# Designing a nanobody against the Arabidopsis protein At3g17800

The binder covers a surface where several helices lie beside a stretch of loops and short strands, with hydrophobic and charged side chains close together. This surface belongs to the chloroplastic UV-B-induced protein At3g17800 of Arabidopsis thaliana, and the binder is a 119-residue nanobody. All structures and binding changes here are computed predictions, not measurements.

Target sequence: ASSASNDASSGSSPKPIAPLQLQSPAGQFLSQILVSHPHLVPAAVEQQLEQLQTDRDSQGQNKDSASVPGTDIVLYRRIAELKENERRRTLEEILYALVVQKFMEANVSLVPSVSPSSDPSGRVDTWPTKVEKLERLHSPEMYEMIHNHLALILGSRMGDLNSVAQISKLRVGQVYAASVMYGYFLKRVDQRFQLEKTMKILPGGSDESKTSVEQAEGTATYQAAVSSHPEVGAFAGGVSAKGFGSEIKPSRLRSYVMSFDAETLQRYATIRSREAVGIIEKHTEALFGKPEIVITPEGTVDSSKDEQIKISFGGMKRLVLEAVTFGSFLWDVESHVDARYHFVLN

Starting nanobody: EVQLVESGGGLVKPGGSLRLSCAASGFTFSSYAAAWFRQAPGKEREFVSGISSGGSTTYADSVKGRFTISRDNAKNSLYLQMNSLRAEDTAVYYCAAYKLGYWSRYDYWGQGTLVTVSS

Here is the predicted structure of the unmutated complex.
């Protein structure tokens, strides 16, 4: 009988390596490999993608239910829907497993949940506040944009990370989700920027960052990204673009984005696949819980029972950096998977 | 495309009953809160009853005890059982759906169905 490390495990029970529990057969298999032999996850994913391709090829040859007289077309449609839903879930979980594996390679533990712990302070942020590993995962140009994102969220408290705030859990979840989407956008833009920089075809002046004009334009670029995700503006009190520019530093990536026409910017601000959107939703709900809406006796829509959490600004910074990194990895993983098993429709 | 289509309205005598239905399509109804509103001629639209995605119900004081809201997520449907109807219940009844998510909220409304309570 083992005395078994009671003191080591009681305050931080060994929970899943990520908030979202995978439910598909492929996802459960990949979860086991993530725990035991994470370096094998990419090979296991290749096997799963080959199976999906084989299934799709077989499906295409056996599909024509319209040619079977007397067949219940409602039944065939339901079967096709079930297979499509299963494929979608499998792809979502493959994407998630690969993102989790990238965090493991970086030696960064994902926050498993945002809930009160046995911590005497009552704070939810029991995770380490050292963020150097997360900061180093991004190109210098991308990090310039991430820094400005943090400045808009945290404001003057960028220098006071030990302060604690009592904030709506819903609001923090909204900032997290918006930060995931922003990281996806930034990685997509950064990859294009780095390619054009290497090929020496950058638009003139994009490689240089100077002057208040670039600072003002950087704010406009951030505002365009925030317009896709208004929750970020709501968290900051809606004033982030208005008169807050003193914390916004010049950025080469910002200058580059300002060269995009509106159509290109909108395309880059959009998550490409339904599966990636689905994983962002499921991951965020697993981390913060499913949001509840309450309809009041007056008929107004309220955003839940005002659940509040205590979180330090350092903890908040760590959470936002994780979110941006998650989005960045998701872009890479989605692109990688789509190259091997085409699923992105536009 | 998103649609909410109400049905079941009609003419009924005071004290009678009607059951309204709302069929939802084009979105995952089970993840939405839903509600009934009504609008009598010359008056503002008013809340009647609501039901959360988890099934918790809320009623305006004027209908409490007489109306019952329910949902059937398998059929993507919302219902309002109206008993002990009164002349002041005469209105066009609207179905609505609401979602609060981490990045967006969607509000959808039906076209309405007329309920007339008259002797």
């Amino acid at each position: 009988a083992s005395s078994a490390s009671n003191d080591a495990s009681s305050g931080s029970s060994p929970k899943p390596i990520a908030p979202l529990q995978l439910q598909s057969p492929a996802g459960q298999f990949l979860s086991q490999i993530l725990v035991s032999h994470p370096h094998l996850v990419p090979a296991a994913v290749e096997q799963q993608l080959e199976q999906l391709q084989t299934d799709r090829d077989s499906q295409g040859q056996n599909k024509d239910s319209a040619s079977v007289p007397g067949t219940d077309i409602v039944l065939y449609r339901r079967i096709a829907e079930l297979k499509e839903n299963e494929r979608r879930r499998t792809l979502e979980e493959i994407l998630y497993a690969l993102v989790v594996q990238k965090f493991m390679e970086a030696n960064v533990s994902l926050v498993p949940s945002v809930s009160p712990s046995s911590d005497p302070s009552g704070r939810v942020d029991t995770w380490p506040t050292k963020v150097e590993k997360l900061e180093r995962l991004h190109s210098p140009e991308m990090y310039e944009m991430i820094h400005n994102h943090l400045a808009l969220i945290l404001g003057s408290r960028m220098g006071d990370l030990n302060s604690v705030a009592q904030i709506s859990k819903l609001r923090v979840g909204q900032v997290y989700a918006a930060s995931v989407m922003y990281g996806y956008f930034l990685k997509r833009v950064d990859q294009r920027f780095q390619l054009e920089k290497t090929m020496k075809i950058l638009p003139g002046g994009s490689d240089e960052s100077k002057t208040s004009v670039e600072q003002a334009e950087g704010t406009a670029t951030y505002q365009a990204a925030v317009s896709s995700h208004p929750e970020v503006g709501a968290f900051a009190g809606g004033v982030s673009a208005k008169g807050f520019g003193s914390e916004i530093k010049p950025s080469r990536l910002r200058s580059y984005v300002m060269s995009f026409d509106a159509e290109t910017l909108q395309r880059y601000a959009t998550i490409r696949s339904r599966e990636a959107v689905g994983i962002i939703e499921k991951h965020t709900e697993a981390l913060f819980g499913k949001p509840e809406i309450v309809i009041t006796p007056e008929g107004t829509v309220d955003s839940s029972k005002d659940e509040q959490i205590k979180i330090s600004f350092g903890g908040m910074k760590r959470l936002v950096l994780e979110a941006v990194t998650f989005g960045s990895f998701l872009w890479d993983v989605e692109s990688h998977v789509d190259a091997r098993y085409h699923f992105v429709l536009n | 495309e998103v649609q909410l289509v109400e049905s079941g309205g009609g003419l009924v005598k005071p004290g009678g009953s009607l059951r309204l239905s709302c069929a939802a399509s084009g979105f995952t109804f089970s993840s939405y809160a839903a509600a009934w509103f009504r609008q009598a001629p010359g008056k503002e639209r008013e809340f009647v009853s609501g039901i959360s995605s988890g099934g918790s119900t809320t009623y305006a004081d004027s209908v409490k005890g007489r109306f019952t809201i329910s949902r059937d997520n398998a059929k993507n449907s919302l219902y309002l059982q109206m008993n002990s109807l009164r002349a002041e219940d005469t209105a066009v009844y609207y179905c609505a759906a609401y979602k609060l998510g981490y990045w967006s909220r969607y509000d959808y409304w039906g076209q309405g169905t007329l309920v007339t309570v008259s002797s």

Numbering runs sequentially along each chain and follows no antibody scheme. At the start, the binder's CDR3 loop sets Tyr102 and Trp103 against the target's helices, while its framework Phe47 and CDR2 Thr58 meet the strand and turn around target Ile295. Each mutant is made from, and compared with, the best design so far, called the reference.

1. What do Ile51 to Leu, Thr58 to Leu, Tyr102 to His and Arg105 to Pro do to predicted affinity? They lower it, so the reference stays. The mutant cannot be placed reliably, leaving only the old contacts as clues. Binder Tyr102 nestles among target residues including Leu170, Gln174 and Phe288 and hydrogen-bonds to the Gly289 backbone, which a shorter histidine may not reach. Leucine cannot supply Thr58's side-chain hydrogen bond to the backbone of target Ile295, and proline may distort CDR3. Any of these could contribute.

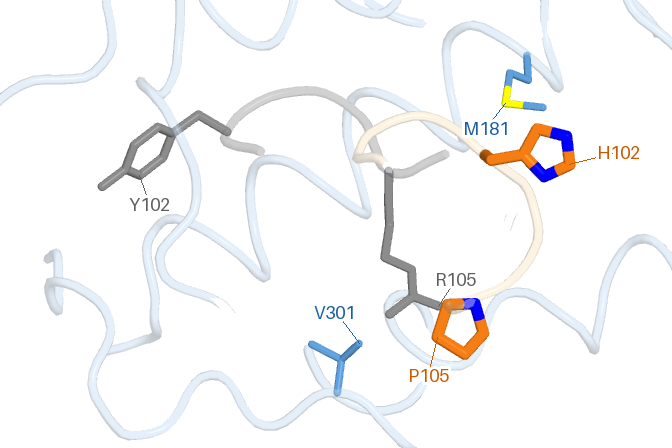
Tyr102 to His and Arg105 to Pro near target Met181 and Val301, with the old binder overlaid on the new pose, old side chains gray, new ones orange and target residues blue. The close-ups each come from a single predicted structure, whose polar contacts are dashed; the text follows the consensus of the predictions, so the two can differ.

2. True or false: with Ala34 to Tyr, Tyr98 to Phe and Tyr102 to Asn, predicted binding falls below that of the reference? True, and the mutant is dropped. Its position on the target is again uncertain. Asparagine lacks Tyr102's broad ring, Tyr34 adds bulk to CDR1 near target Ile295, and binder position 98, which lay against target Val301, loses its hydroxyl. Both mutants so far remove Tyr102, which suggests that it matters, though neither isolates it.

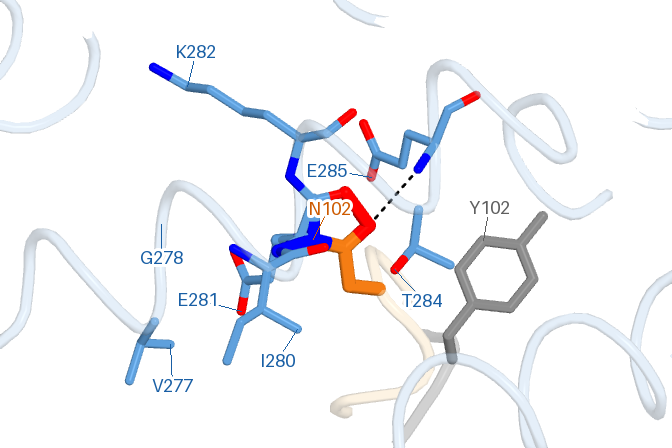
Tyr102 to Asn, with target residues including Ile280, Glu281, Thr284 and Glu285.

3. Do Ser31 to Asp, Tyr32 to His, Ser56 to Glu, Trp103 to Leu and Arg105 to Thr strengthen predicted binding? Yes, greatly, and this mutant becomes the reference. In CDR1, Asp31 forms a salt bridge with target Lys290, where serine had no lasting contact. In CDR3, Leu103 keeps tryptophan's contacts with target Met181, Ile280 and Glu281, trades Val277 for Ala177, and adds a backbone hydrogen bond to Glu281. Binder Lys99 also pairs with target Glu285, while the other three new residues touch little or nothing. A smaller hydrophobic side chain may seat CDR3 better, but no single mutation can take the credit.

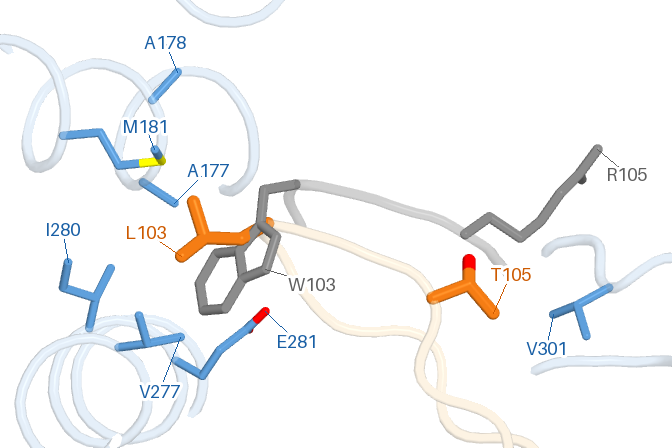
Trp103 to Leu and Arg105 to Thr, with target residues including Ala177, Met181, Ile280, Glu281 and Val301.

4. Does combining Ser52 to Thr with Lys99 to Arg weaken or strengthen the modelled association? It weakens it, and the reference stands. Thr52 in CDR2 only grazes the target, as serine did, and Arg99 keeps lysine's salt bridge to target Glu285. Binder Tyr98, however, loses its packing against target Ile295 and Val301, as does Asp31 against target Lys290. These losses may outweigh the polar contacts gained elsewhere.

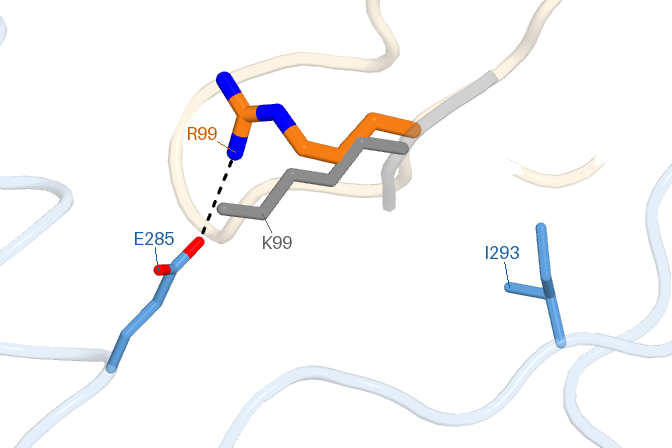
Lys99 to Arg, with target Glu285 and Ile293.

5. True or false: Ala33 to Thr with Ala35 to Arg changes predicted binding very little? True, so the pair is not adopted. Both sit in CDR1. Arg35 reaches the backbone of target Gly299 with a hydrogen bond that alanine's side chain cannot make. Meanwhile Thr33 loses contact with target Ile293, and binder Thr58 loses its hydrogen bond to target Ile295. The gains and losses plausibly cancel.

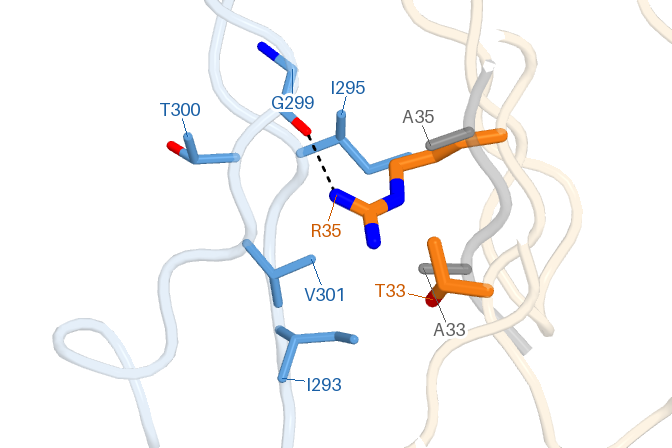
Ala33 to Thr and Ala35 to Arg, with target Ile293, Ile295, Gly299, Thr300 and Val301.

6. Is the Gly26 to Glu mutant expected to keep, gain or lose binding? It is likely to keep it, and the reference is unchanged. Glycine at this CDR1 position has no stable partner, whereas glutamate hydrogen-bonds to target Asn85. Such a peripheral bond may be worth little, since both partners can bond to water instead.

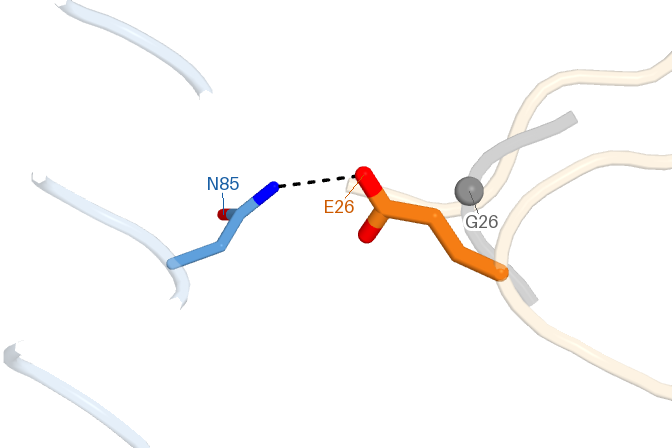
Gly26 to Glu, with target Asn85.

7. What do Asp31 to Ile, Tyr98 to Ser and Leu100 to Gln do to predicted affinity? They lower it sharply, and none is kept. Isoleucine cannot form the salt bridge to target Lys290. In CDR3, Tyr98 had covered target Ile295 and Val301, and Leu100 had rested on target Leu170, Pro291 and Ile293. Their polar replacements merely brush the surface. Losing this hydrophobic cover is a likely cause, though the three effects cannot be separated.

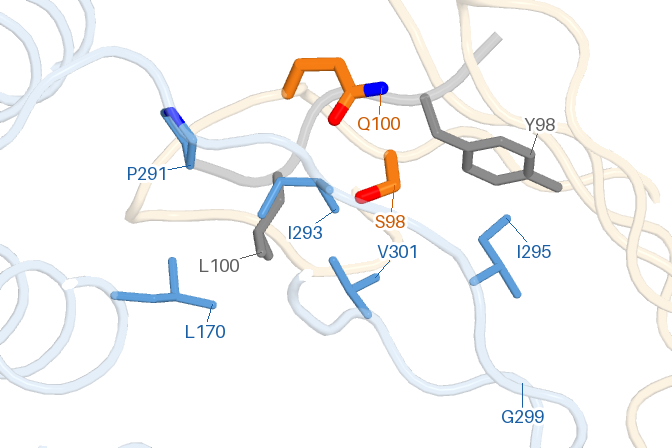
Leu100 to Gln and Tyr98 to Ser, with target residues including Leu170, Pro291, Ile293, Ile295 and Val301.

8. True or false: with Ala35 to Arg alone, the nanobody is predicted to bind less well than the reference? False; it is predicted to bind better and becomes the new reference. Alanine scarcely reaches target Ile295, but the long arginine lies against it and hydrogen-bonds to the Gly299 backbone. Some packing elsewhere is lost, yet binder Thr58 keeps its hydrogen bond this time. Mutant 5 differs only by Thr33, which therefore seems to have masked the benefit.

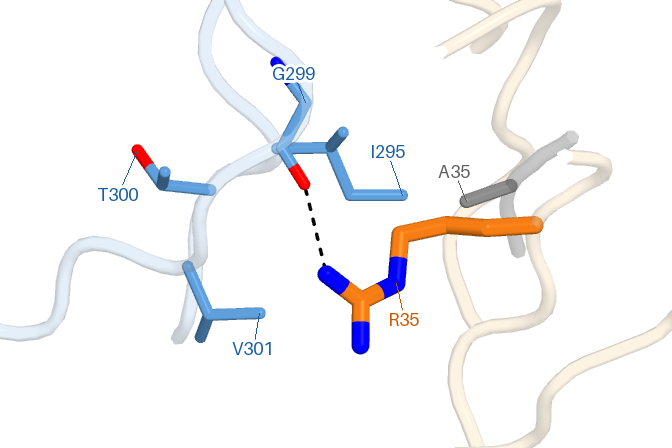
Ala35 to Arg, with target Ile295, Gly299, Thr300 and Val301.

9. Do His32 to Tyr, Glu56 to Ser and Tyr108 to His strengthen predicted binding? No, it stays about the same, and the reference holds. These positions, one in each CDR, make no persistent target contact before or after, which fits the outcome.

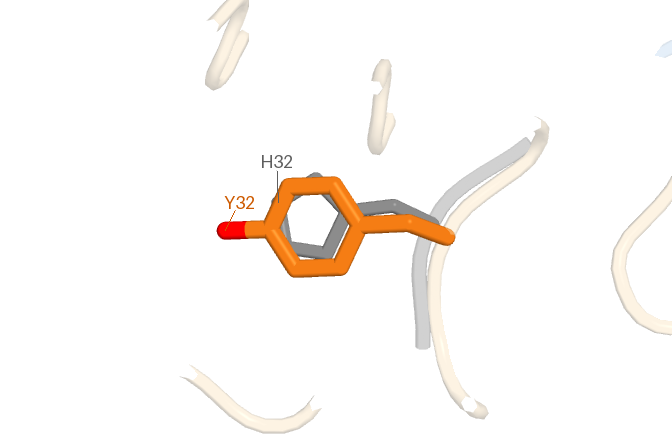
His32 to Tyr, with no target residue near enough to draw.

10. Do Glu56 to Ser, Ala97 to Thr and Gly101 to Val weaken or strengthen the modelled association? They do neither and are not carried forward. Binder positions 56 and 97 stay clear of the target, and Val101 in CDR3 only skims target Glu281, Glu285 and Pro291. The salt bridges made by binder Asp31 and Lys99 both disappear, which suggests that neither is indispensable.

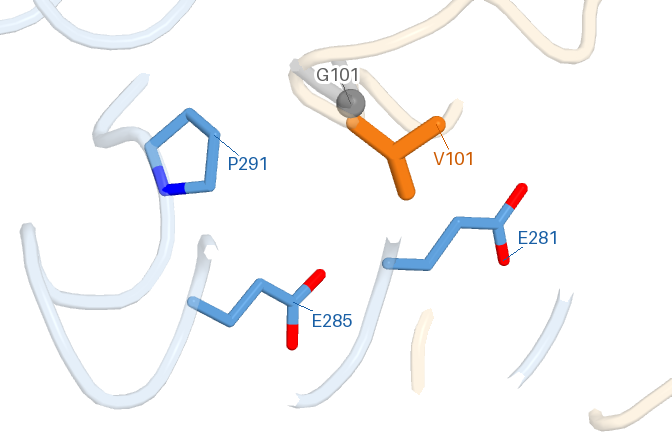
Gly101 to Val, with target Glu281, Glu285 and Pro291.

11. True or false: Ser52 to Thr with Thr105 to Val makes little difference to computed binding? True, so the reference remains. Threonine's extra methyl group accompanies closer packing on target Ile295, while binder position 105 stays out of contact. The salt bridges of binder Asp31 and Lys99 are lost again, perhaps offset by that packing and by new hydrogen bonds to target Lys290 and Glu81.

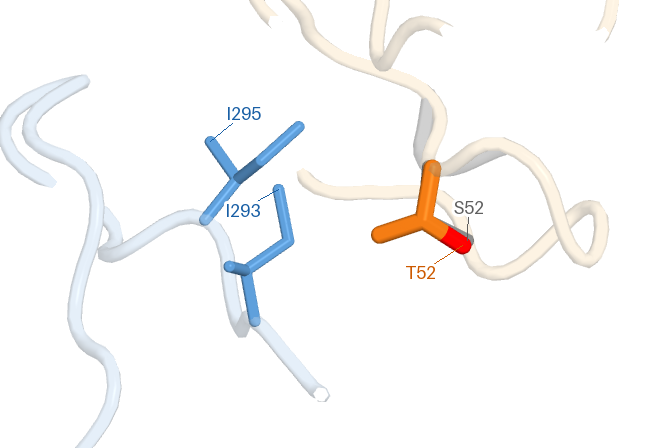
Ser52 to Thr, with target Ile293 and Ile295.

12. Would you expect Arg35 to Thr with Leu103 to Asn to keep, gain or lose binding? A large loss is predicted, and the mutant is set aside. Thr35 still touches target Ile295 but no longer bonds to Gly299. Asn103 retains the backbone hydrogen bond to target Glu281 but gives up leucine's packing on Ala177, Met181, Ile280 and Glu281. Asparagine is close to leucine in shape, yet its polar amide probably suits this largely hydrophobic patch poorly. Both mutations may share the blame.

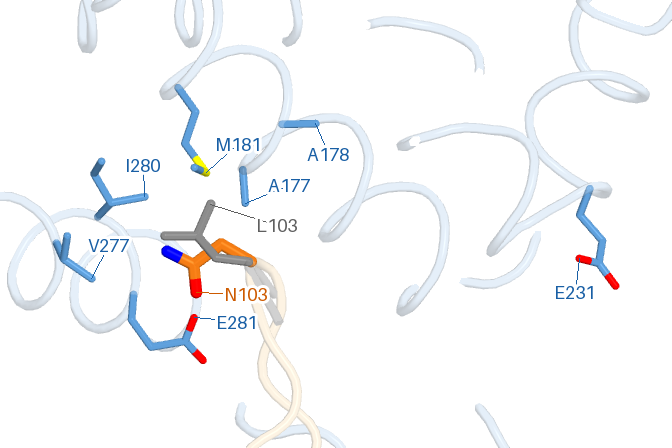
Leu103 to Asn, with target residues including Ala177, Met181, Ile280 and Glu281.

13. What does Glu56 to Ser alone do to predicted affinity? Nothing meaningful, so Glu56 stays. Neither side chain at this CDR2 position holds a target contact. Since this reverses a mutation from mutant 3, Glu56 probably contributed little to that gain.

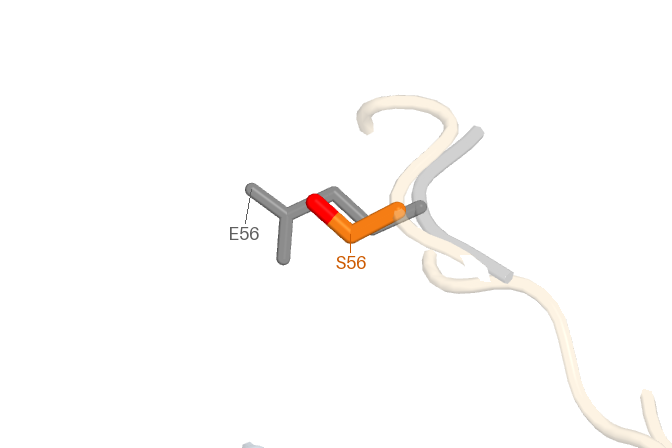
Glu56 to Ser, with no target residue near enough to draw.

14. True or false: with His32 to Tyr, Ser52 to Thr and Lys99 to Arg, predicted binding falls short of the reference? False; it improves, and all three are kept. Arg99 bridges both target Glu281 and Glu285, where lysine paired only with Glu285. Thr52 settles against target Ile295, and Tyr32 makes no lasting contact. Thr52 and Arg99 fared worse in mutant 4, without Arg35 or Tyr32, so their value appears to depend on the surrounding sequence. The contacts do not show which difference is decisive.

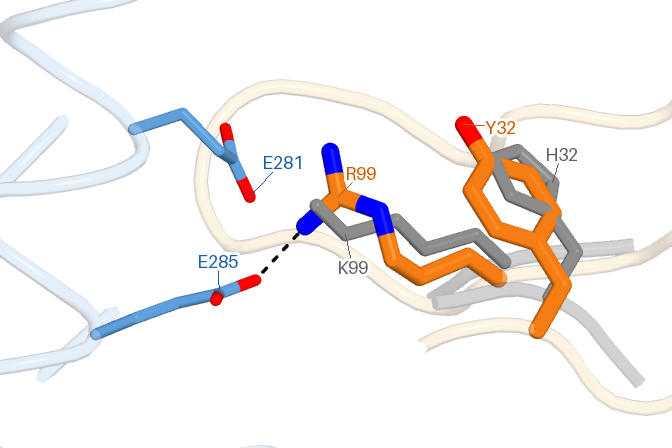
Lys99 to Arg and His32 to Tyr, with target Glu281 and Glu285.

Mutant 14 is the best design overall, with a confidently modelled interface and far better predicted binding than the start. It carries Asp31, Arg35, Thr52, Glu56, Arg99, Leu103 and Thr105, with the original Tyr32 restored.

Final nanobody: EVQLVESGGGLVKPGGSLRLSCAASGFTFSDYAARWFRQAPGKEREFVSGITSGGETTYADSVKGRFTISRDNAKNSLYLQMNSLRAEDTAVYYCAAYRLGYLSTYDYWGQGTLVTVSS

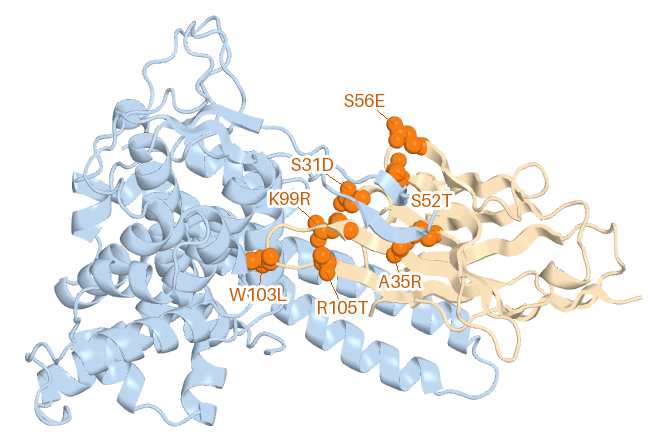
The final complex, with the target pale blue, the binder pale orange and side chains that differ from the start as orange spheres.

The predictions favor a binder whose CDR3 offers aromatic and hydrophobic side chains: Tyr102 against target Leu170 and Phe288, Leu103 against Ala177, Met181 and Ile280, and Tyr98 and Leu100 around target Ile293. They also favor surrounding target Ile295 with binder Phe47, Thr52, Thr58 and Arg35, the last two hydrogen-bonding to the target backbone. Arg35 is the only mutation that improves predicted binding when tried alone.

Matching charges, with Asp31 facing target Lys290 and Arg99 facing target Glu281 and Glu285, fit the best model, but their value seems to depend on context. The predictions offer little reward for changing peripheral binder positions such as 26 and 56. They argue against Thr33 alongside Arg35 and, judging from combined mutations, against replacing Tyr102, shortening Arg35, or putting small or polar side chains in place of Tyr98, Leu100 and Leu103.